The target was the CUB domain of mouse Suppressor of tumorigenicity 14 protein homolog.

Target sequence: CGGFLSDTQGTFSSPYYPGHYPPNINCTWNIKVPNNRNVKVRFKLFYLVDPNVPVGSCTKDYVEINGEKYCGERSQFVVSSNSSKITVHFHSDHSYTDTGFLAEY

Starting antibody Fv, with its heavy chain (HC) and light chain (LC) each numbered sequentially: VH: QVQLVQSGAELKKPGSSVKVSCKASGYPVAERTNNWVKQAPGQGLEWIGRIKASAGDIHYNQDFKDKATLTVDKSTNTAYMELSSLRSEDTAVYYCARWGDYSFYDWGQGTLVTVSS VL: DIQMTQSPSTLSASVGDRVTITCKASENVKKYLSWYQQKPGKAPKLLIYGASTLKTGVPSRFSGSGSGTDFTLTISSLQPDDFATYYCGQAYNRPFTFGQGTKVEVK

Computed backbone of the complex, before any changes:
């Protein structure tokens, strides 16, 4: 899972999407768009396990971009970069899993 | 599109129990987090608890841990809340709500439960 | 438990008025604050989540601001459809809790 994504635009997802992602994985996507553009990643669907409180720590399953972690059951959102590159990390722990995500860049 | 359709109003006697249903469409209720909220007549909103059946994840407000039981029937895509040992203070409208973006994102229409002798 | 206190409890306003409702949390809830609208006999309806993000389909006259403990819902120009009761709610820590509500009624 993961890889280099060098098209002007494209899609990527958690493993087995729209099925449940596996536990105990780490995936990394390195995205590079043309140099004169800023990359953004749109999460069209996002369902990661986050049972704990206080919320926002994302200690189980998460997507990490620029040091910021994203987890939980979310509506569509966008993460923007000020550059033509962005790295997306996806981590799942040993516990329960969910549908995962579908993203566009 | 998400819809939550709840069962109809209930008139109950003290000491009895009631099971309120919340049929979901537009998402798989067993795979998502569903909440229940109480609103007593003329009062505000009080969180009862939540359930994510696929993860075995059930949490109750301490005030309802001996009152409410949350379950899900995957085959009918329906969430349930059972209230036991009904008393007059349990008279309220009860809502189911889909969790999303750390909020109660979509709501059922509510089920009035009236407890009177 | 995190207590949520709204001000005012009741607000009389006319169509076209700028309406401001505040919500104060007893503990830092970061941005995990939502605003709900409820009309008599109807379920609550999510307006704003994450303190400031409008749910899709909510008119742009609604806005939210704040973080931590102090939050504000603003209606820039009140419309007839906006006479309702408004609740803030935190979902940072369990039990999730709501403000007591603010009724916006015709002046």
């Amino acid at each position: 899972c993961g890889g280099f994504l060098s098209d002007t635009q494209g899609t990527f997802s958690s493993p087995y999407y729209p099925g449940h992602y596996p536990p105990n994985i780490n995936c990394t996507w390195n995205i590079k768009v043309p140099n004169n553009r800023n990359v953004k990643v749109r999460f069209k669907l996002f369902y990661l396990v986050d049972p704990n409180v206080p919320v926002g720590s994302c200690t189980k399953d998460y997507v990490e971009i620029n040091g910021e972690k994203y987890c939980g059951e979310r509506s569509q959102f966008v993460v923007s970069s000020n550059s033509s590159k962005i790295t997306v990390h996806f981590h799942s722990d040993h516990s329960y899993t969910d549908t995962g995500f579908l993203a566009e860049y | 599109q998400v819809q939550l359709v709840q069962s109809g109003a209930e008139l109950k006697k003290p000491g009895s129990s009631v099971k309120v249903s919340c049929k979901a469409s537009g998402y798989p209720v067993a795979e998502r987090t569903n909440n229940w909220v109480k609103q007593a007549p003329g009062q505000g909103l009080e969180w009862i608890g939540r359930i994510k059946a696929s993860a075995g994840d059930i949490h109750y407000n301490q005030d309802f841990k001996d009152k409410a039981t949350l379950t899900v029937d995957k085959s009918t895509n329906t969430a349930y809340m059972e209230l036991s040992s009904l008393r007059s203070e349990d008279t309220a409208v009860y809502y189911c709500a889909r969790w999303g973006d750390y909020s109660f994102y979509d709501w059922g229409q509510g089920t009035l439960v009236t407890v009177s002798s | 438990d995190i207590q949520m206190t709204q001000s005012p409890s009741t607000l009389s306003a006319s169509v076209g008025d700028r309406v401001t409702i505040t919500c104060k949390a007893s503990e830092n809830v970061k941005k995990y604050l939502s605003w709900y609208q409820q009309k008599p006999g109807k379920a609550p309806k999510l307006l704003i989540y994450g303190a400031s993000t409008l749910k899709t389909g909510v008119p742009s006259r609604f806005s939210g601001s704040g973080s931590g403990t102090d939050f504000t819902l603003t209606i820039s120009s009140l419309q007839p459809d906006d006479f309702a009761t408004y609740y803030c709610g935190q979902a940072y820590n369990r039990p999730f809790t709501f403000g007591q509500g603010t009724k916006v009624e015709v002046k």

Every structure, and every call on whether a change helped, hurt or preserved binding, was computed rather than measured.

## Mutant 1

According to the prediction, the LC Phe96→Trp mutant bound about as well as the starting design. Phenylalanine had only grazed target Val53, whereas the larger indole packed against it. That extra contact brought no clear benefit alone, and the change was not kept.

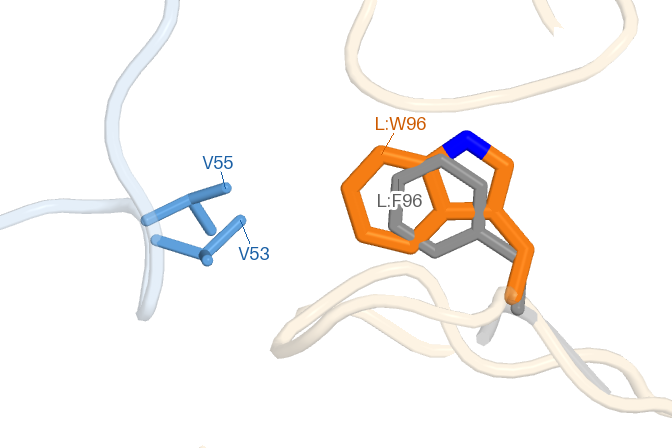
LC Phe96→Trp beside target Val53 and Val55, with the old side chain in gray, the new one in orange and target residues in blue. Dashes in these pictures mark polar contacts in a single prediction; the description keeps to bonds found in a majority of the models.

## Mutant 2

I read HC Arg50→Tyr as a non-event for predicted binding. A hydrogen bond to the backbone of target Pro51 gave way to one with target Asn52, probably an even trade. New packing elsewhere, on target Asp50 and Gly56, did not tip the balance, so the starting design remained the running best.

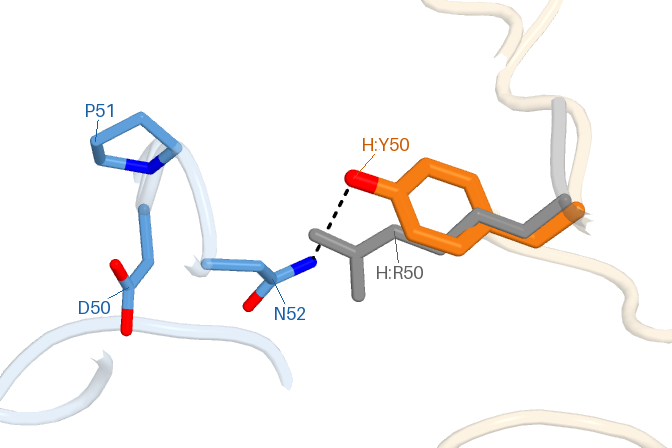
HC Arg50→Tyr with target Asp50, Pro51 and Asn52.

## Mutant 3

The computed verdict on HC Gly100→Leu/LC Arg94→Leu/LC Phe96→Trp was improved binding, and it became the running best. Glycine, having no side chain, had hardly reached target Glu73, but HC Leu100 lay against target Glu73, Arg74 and Ser75. Even charged residues offer methylene groups for a leucine to cover.

LC Leu94 gave up arginine's hydrogen bond to the target Pro51 backbone but stayed on target Val53, joined by LC Trp96. Since the tryptophan had been neutral alone, HC Leu100 was a plausible contributor, though it was never tested separately.

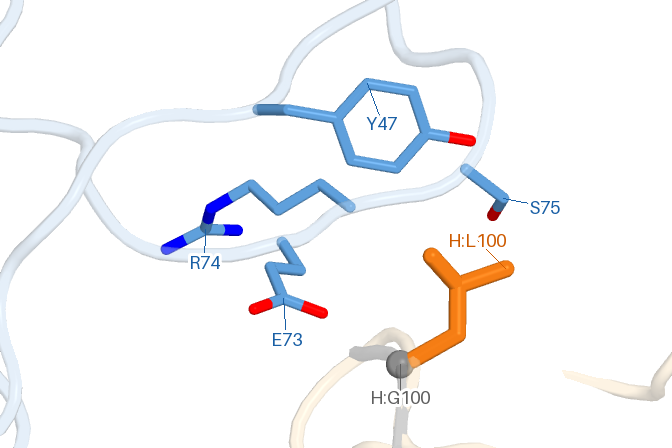
HC Gly100→Leu with target Tyr47, Glu73, Arg74 and Ser75.

## Mutant 4

HC Lys52→Arg/HC Leu100→Arg/LC Tyr49→Phe was predicted to bind far worse than the running best and was dropped. HC Arg52 kept the salt bridges to target Glu73 and Asp98 and even added contacts. However, HC Arg100 lost the packing on target Glu73 and put a positive charge beside target Arg74, while LC Phe49 lacked the hydroxyl that had bonded to target Ser75. Charge repulsion may have contributed, but the three effects could not be separated.

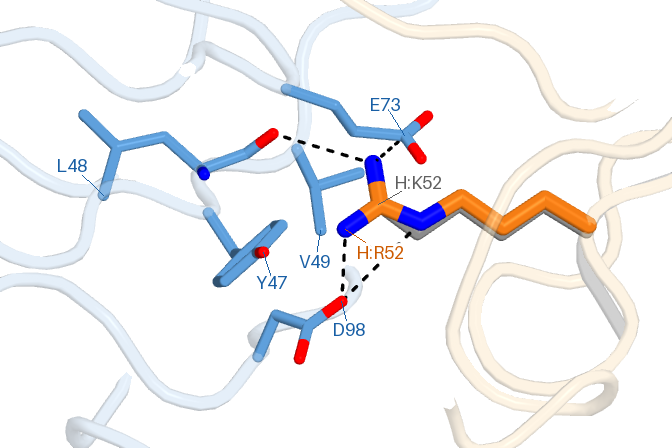
HC Lys52→Arg with target Leu48, Val49, Glu73 and Asp98.

## Mutant 5

HC Asp101→Tyr/HC Tyr105→Phe/LC Tyr32→Lys amounted to a large loss for predicted binding and was discarded. No reliable pose emerged, leaving only the old contacts as clues. HC Asp101 had bonded backbone to backbone with target Glu73, packed against target Arg74 and Ser75, and made two hydrogen bonds to that serine. A bulky ring may not have fitted this network. LC Tyr32 had covered target Val55, an unlikely partner for a charged lysine.

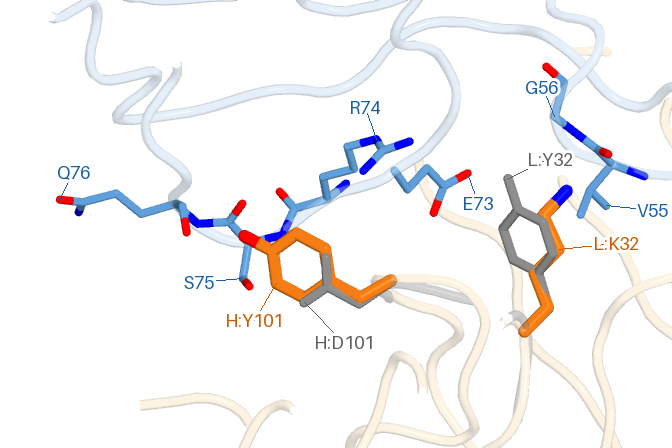
HC Asp101→Tyr/LC Tyr32→Lys laid onto the earlier design's pose, with target Val55, Gly56 and Glu73 to Gln76.

## Mutant 6

For HC Ala55→Trp/HC Leu100→Arg/HC Asp101→Thr, the modelled verdict was sharply reduced binding, and the running best stood. This mutant could not be placed with confidence either. It altered both of the adjacent residues that had held target Glu73 to Ser75, a possible cause, although tryptophan might also have been too large where alanine had met target Tyr96.

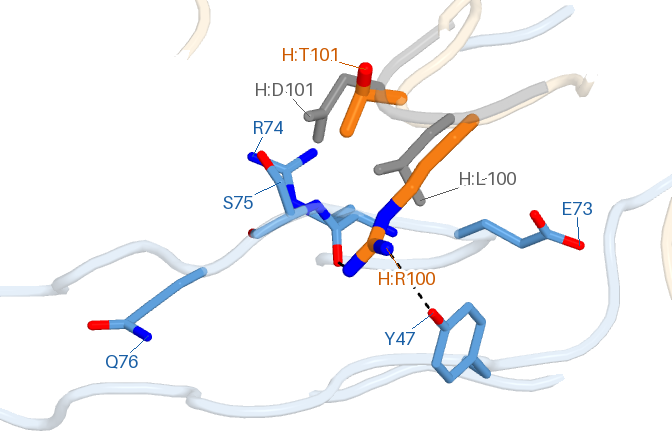
HC Leu100→Arg/HC Asp101→Thr with target Tyr47 and Glu73 to Gln76.

## Mutant 7

According to the prediction, HC Arg50→Lys/HC Ser54→Tyr/HC Tyr105→Val bound much like the running best, so it was not adopted. HC Tyr54 reached target His20, and HC Tyr102 gained a hydrogen bond to target Asp50. Meanwhile, HC Lys50 and HC Val105 made no lasting contact, and LC Trp96 came off target Val53. Gains and losses may have cancelled.

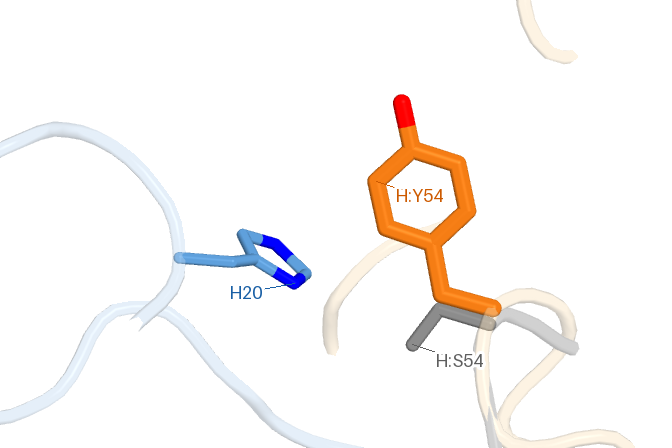
HC Ser54→Tyr with target His20.

## Mutant 8

As I read the prediction, HC Glu31→Leu/HC Tyr102→Arg/LC Asn93→Arg was a loss for binding, and it went no further. HC Tyr102 had rested on target Val55 and bonded to the target Cys71 backbone, jobs suited to a ring bearing a hydroxyl. Arginine did neither, bonding instead to the target Asn52 backbone.

LC Arg93 left target Val53 and Pro54, and LC Tyr92 lost its backbone bond to target Val55. HC Leu31 removed a negative charge near target Asp98 but sacrificed a hydrogen bond to target His20. Any relief of repulsion was apparently outweighed.

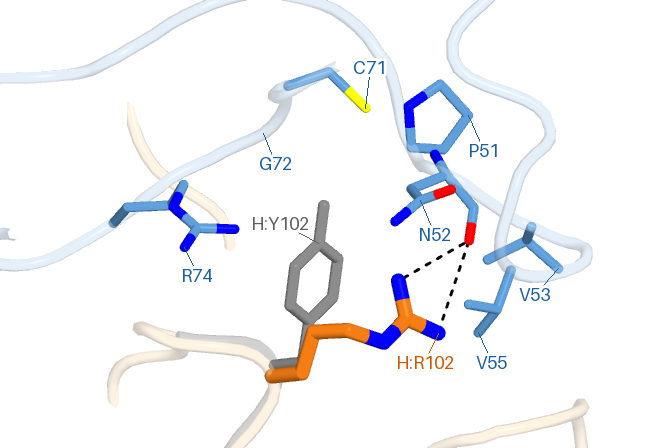
HC Tyr102→Arg with target Asn52, Val55 and Cys71.

## Mutant 9

The computed verdict on HC Arg50→Glu/HC Ser54→Thr/LC Ala91→Leu was essentially unchanged binding, leaving the running best in place. HC Glu50 lost the bond to target Pro51, HC Thr54 made no stable contact, and LC Leu91 merely brushed target Val55. Polar contacts shifted elsewhere, including a new salt bridge from HC Arg32 to target Glu73. With tyrosine, lysine and glutamate all tolerated, HC Arg50 looked dispensable.

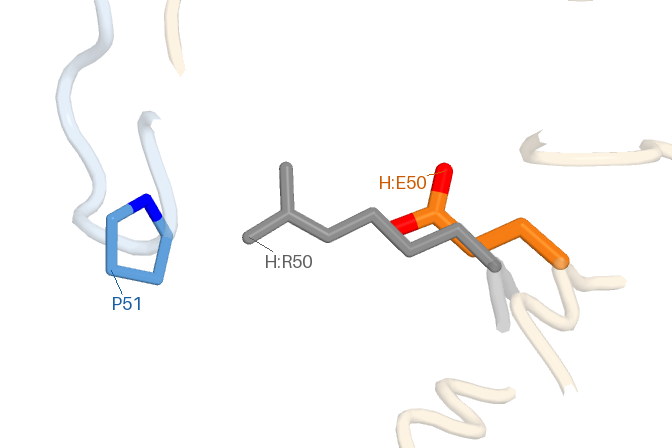
HC Arg50→Glu with target Pro51.

## Mutant 10

The LC Ala91→Met mutant was predicted to bind better than the running best and replaced it. Its own contacts did not explain this, since methionine, like alanine and leucine, only skimmed target Val55. Elsewhere, HC Trp99 now packed against target Glu73, and HC Glu31 against target His20. Perhaps the flexible, unbranched methionine settled nearby loops in a way that leucine, in Mutant 9, had not.

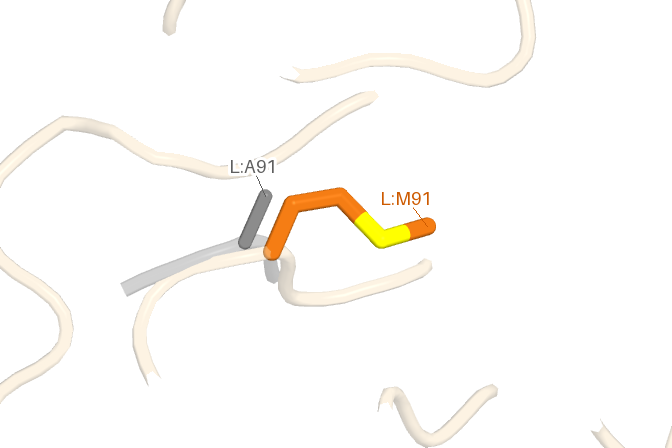
LC Ala91→Met, with no target residue near enough to draw.

## Mutant 11

I saw HC Glu31→His/HC Leu100→Lys/HC Asp101→Ser as a large loss for predicted binding, and it was not kept. HC His31 lost its hold on target His20. HC Lys100, like arginine earlier, left target Glu73 and sat against target Arg74. HC Ser101 preserved the hydrogen bonds but not the packing. Adding a positive charge and removing a negative one beside a target arginine may have been costly.

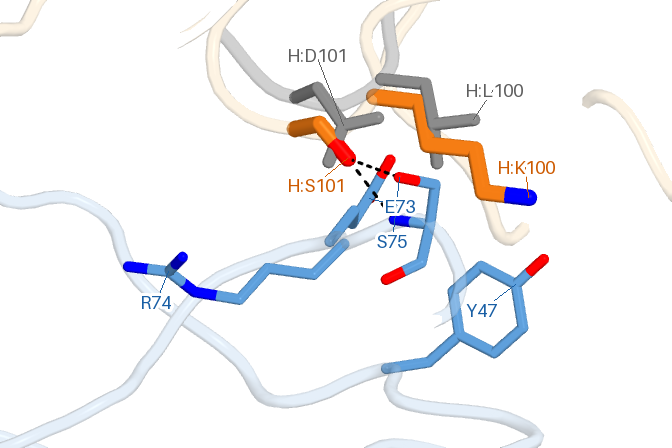
HC Leu100→Lys/HC Asp101→Ser with target Tyr47, Glu73, Arg74 and Ser75.

## Mutant 12

On HC Ile58→Thr, the modelled verdict was about the same binding. Neither side chain engaged the target steadily, which probably explained the indifference. The running best retained isoleucine.

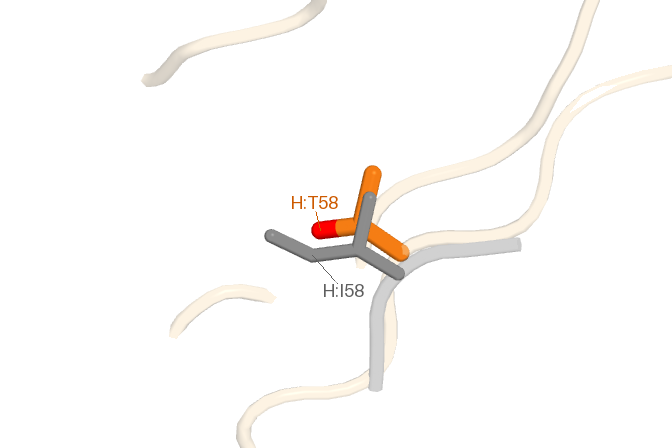
HC Ile58→Thr, with no target residue within drawing range.

## Mutant 13

According to the prediction, HC Val29→Ile/HC Ala55→Leu/LC Tyr49→Asn bound better than the running best, and all three changes were carried forward. HC Leu55 kept alanine's contact with target Tyr96 and extended to target Val49, spanning two hydrophobic side chains. HC Ile29 and LC Asn49 made no persistent contact, and HC Glu31 lost its packing on target His20. The leucine offered the most visible explanation, but indirect help from the other two remained possible.

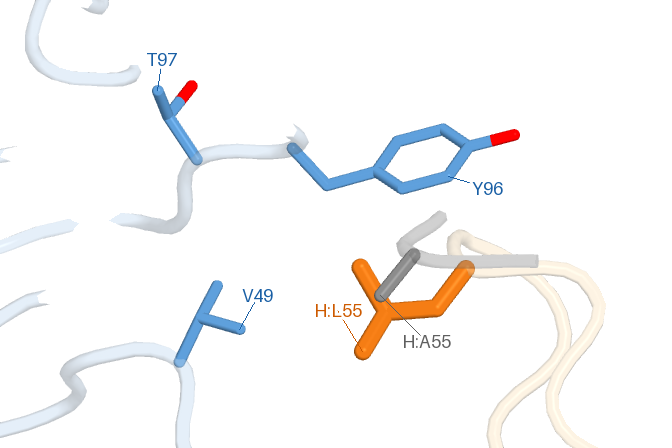
HC Ala55→Leu with target Val49, Tyr96 and Thr97.

## Mutant 14

HC Ser54→Gln/LC Met91→Leu/LC Tyr92→Pro came out as a heavy loss for computed binding and was set aside. LC Pro92 retained the backbone bond to target Val55 but lost tyrosine's packing on target Pro54. LC Asn93 and LC Trp96 also slipped off target Pro54 and Val53, respectively, suggesting that rigid proline, the loss of methionine, or both had reshaped the loop. HC Gln54 reached target His20, but HC Glu31 lost its hydrogen bond there.

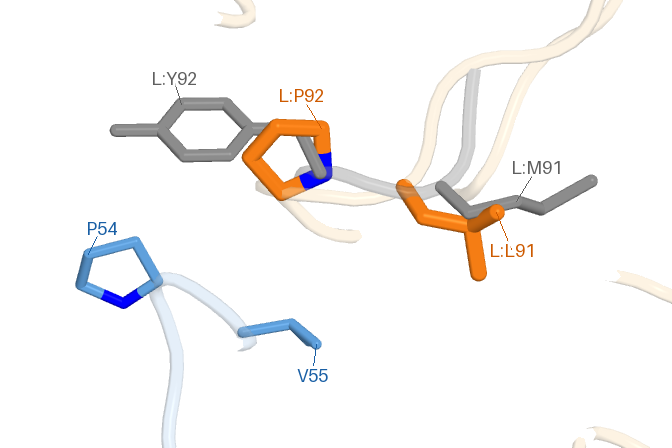
LC Met91→Leu/LC Tyr92→Pro with target Pro54 and Val55.

## Mutant 15

The predicted verdict on HC Trp99→His/HC Tyr105→Leu/LC Tyr32→Val was greatly reduced binding, so the running best stayed. HC His99 scarcely reached target Glu73, and HC Leu105 lost a marginal touch on target Ser75. LC Val32 still met target Val55, though LC Trp96 no longer did. Shrinking three aromatic residues may have loosened the interface, despite gains such as a salt bridge between HC Asp101 and target Arg74.

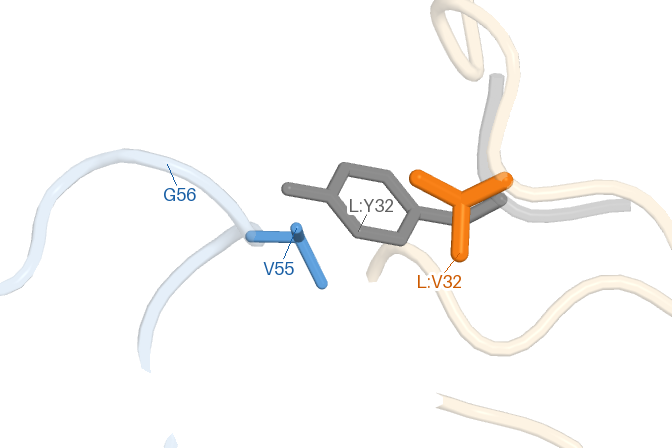
LC Tyr32→Val with target Val55 and Gly56.

## Mutant 16

HC Thr33→His/HC Leu55→Ala/HC Asp101→His was predicted to bind far worse than the running best and was rejected. With no trustworthy pose, its contacts were unknown. HC Thr33 and HC Asp101 had both hydrogen-bonded to target Glu73, and two imidazole rings may have crowded that site. Returning to HC Ala55 presumably also gave up target Val49.

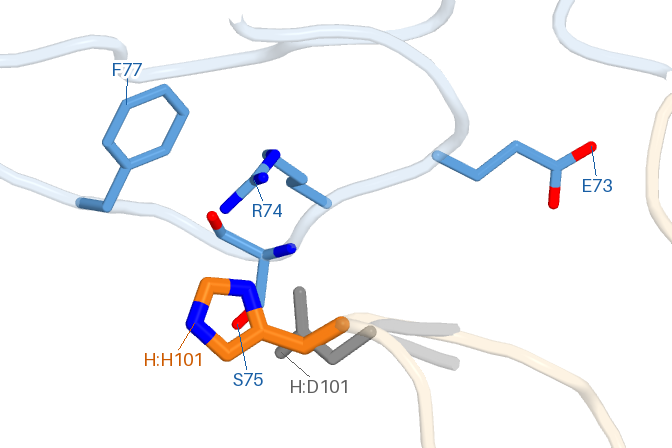
HC Asp101→His with target Glu73, Arg74, Ser75 and Phe77.

## What the predictions favored

Mutant 13 was the overall best, with a confidently modelled interface and far better predicted binding than the start. It carried HC Val29→Ile/Ala55→Leu/Gly100→Leu and LC Tyr49→Asn/Ala91→Met/Arg94→Leu/Phe96→Trp.

Final sequence: VH: QVQLVQSGAELKKPGSSVKVSCKASGYPIAERTNNWVKQAPGQGLEWIGRIKASLGDIHYNQDFKDKATLTVDKSTNTAYMELSSLRSEDTAVYYCARWLDYSFYDWGQGTLVTVSS VL: DIQMTQSPSTLSASVGDRVTITCKASENVKKYLSWYQQKPGKAPKLLINGASTLKTGVPSRFSGSGSGTDFTLTISSLQPDDFATYYCGQMYNLPWTFGQGTKVEVK

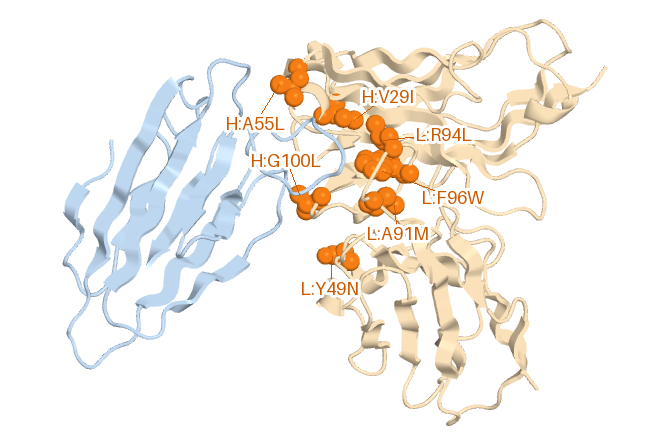
The whole final complex, with the target in pale blue, the binder in pale orange and side chains that differ from the start as orange spheres.

The predictions favored preserving a polar network and adding hydrophobic packing around it. Target Glu73 to Ser75 was held by compact hydrogen-bonding residues, HC Thr33 and HC Asp101, and covered by HC Trp99 and HC Leu100. Positive charge suited HC Arg32 and HC Lys52, opposite the acidic patch of target Asp98 and Glu73. A medium-sized hydrophobic residue suited HC 55, against target Val49 and Tyr96.

Target Val53 to Val55 favored aromatic or aliphatic partners at HC 102 and LC 32, 92, 94 and 96, with LC Asn93 alongside. LC Met91, the only change shown to help on its own, seemed to act indirectly, while HC 50 and HC 58 tolerated substitution.

The predictions argued against positive charge at HC 100 or HC 102, replacing HC Asp101, and stripping aromatic rings from the interface. Each of those warnings came from mutants with several changes, so none was pinned on a single residue.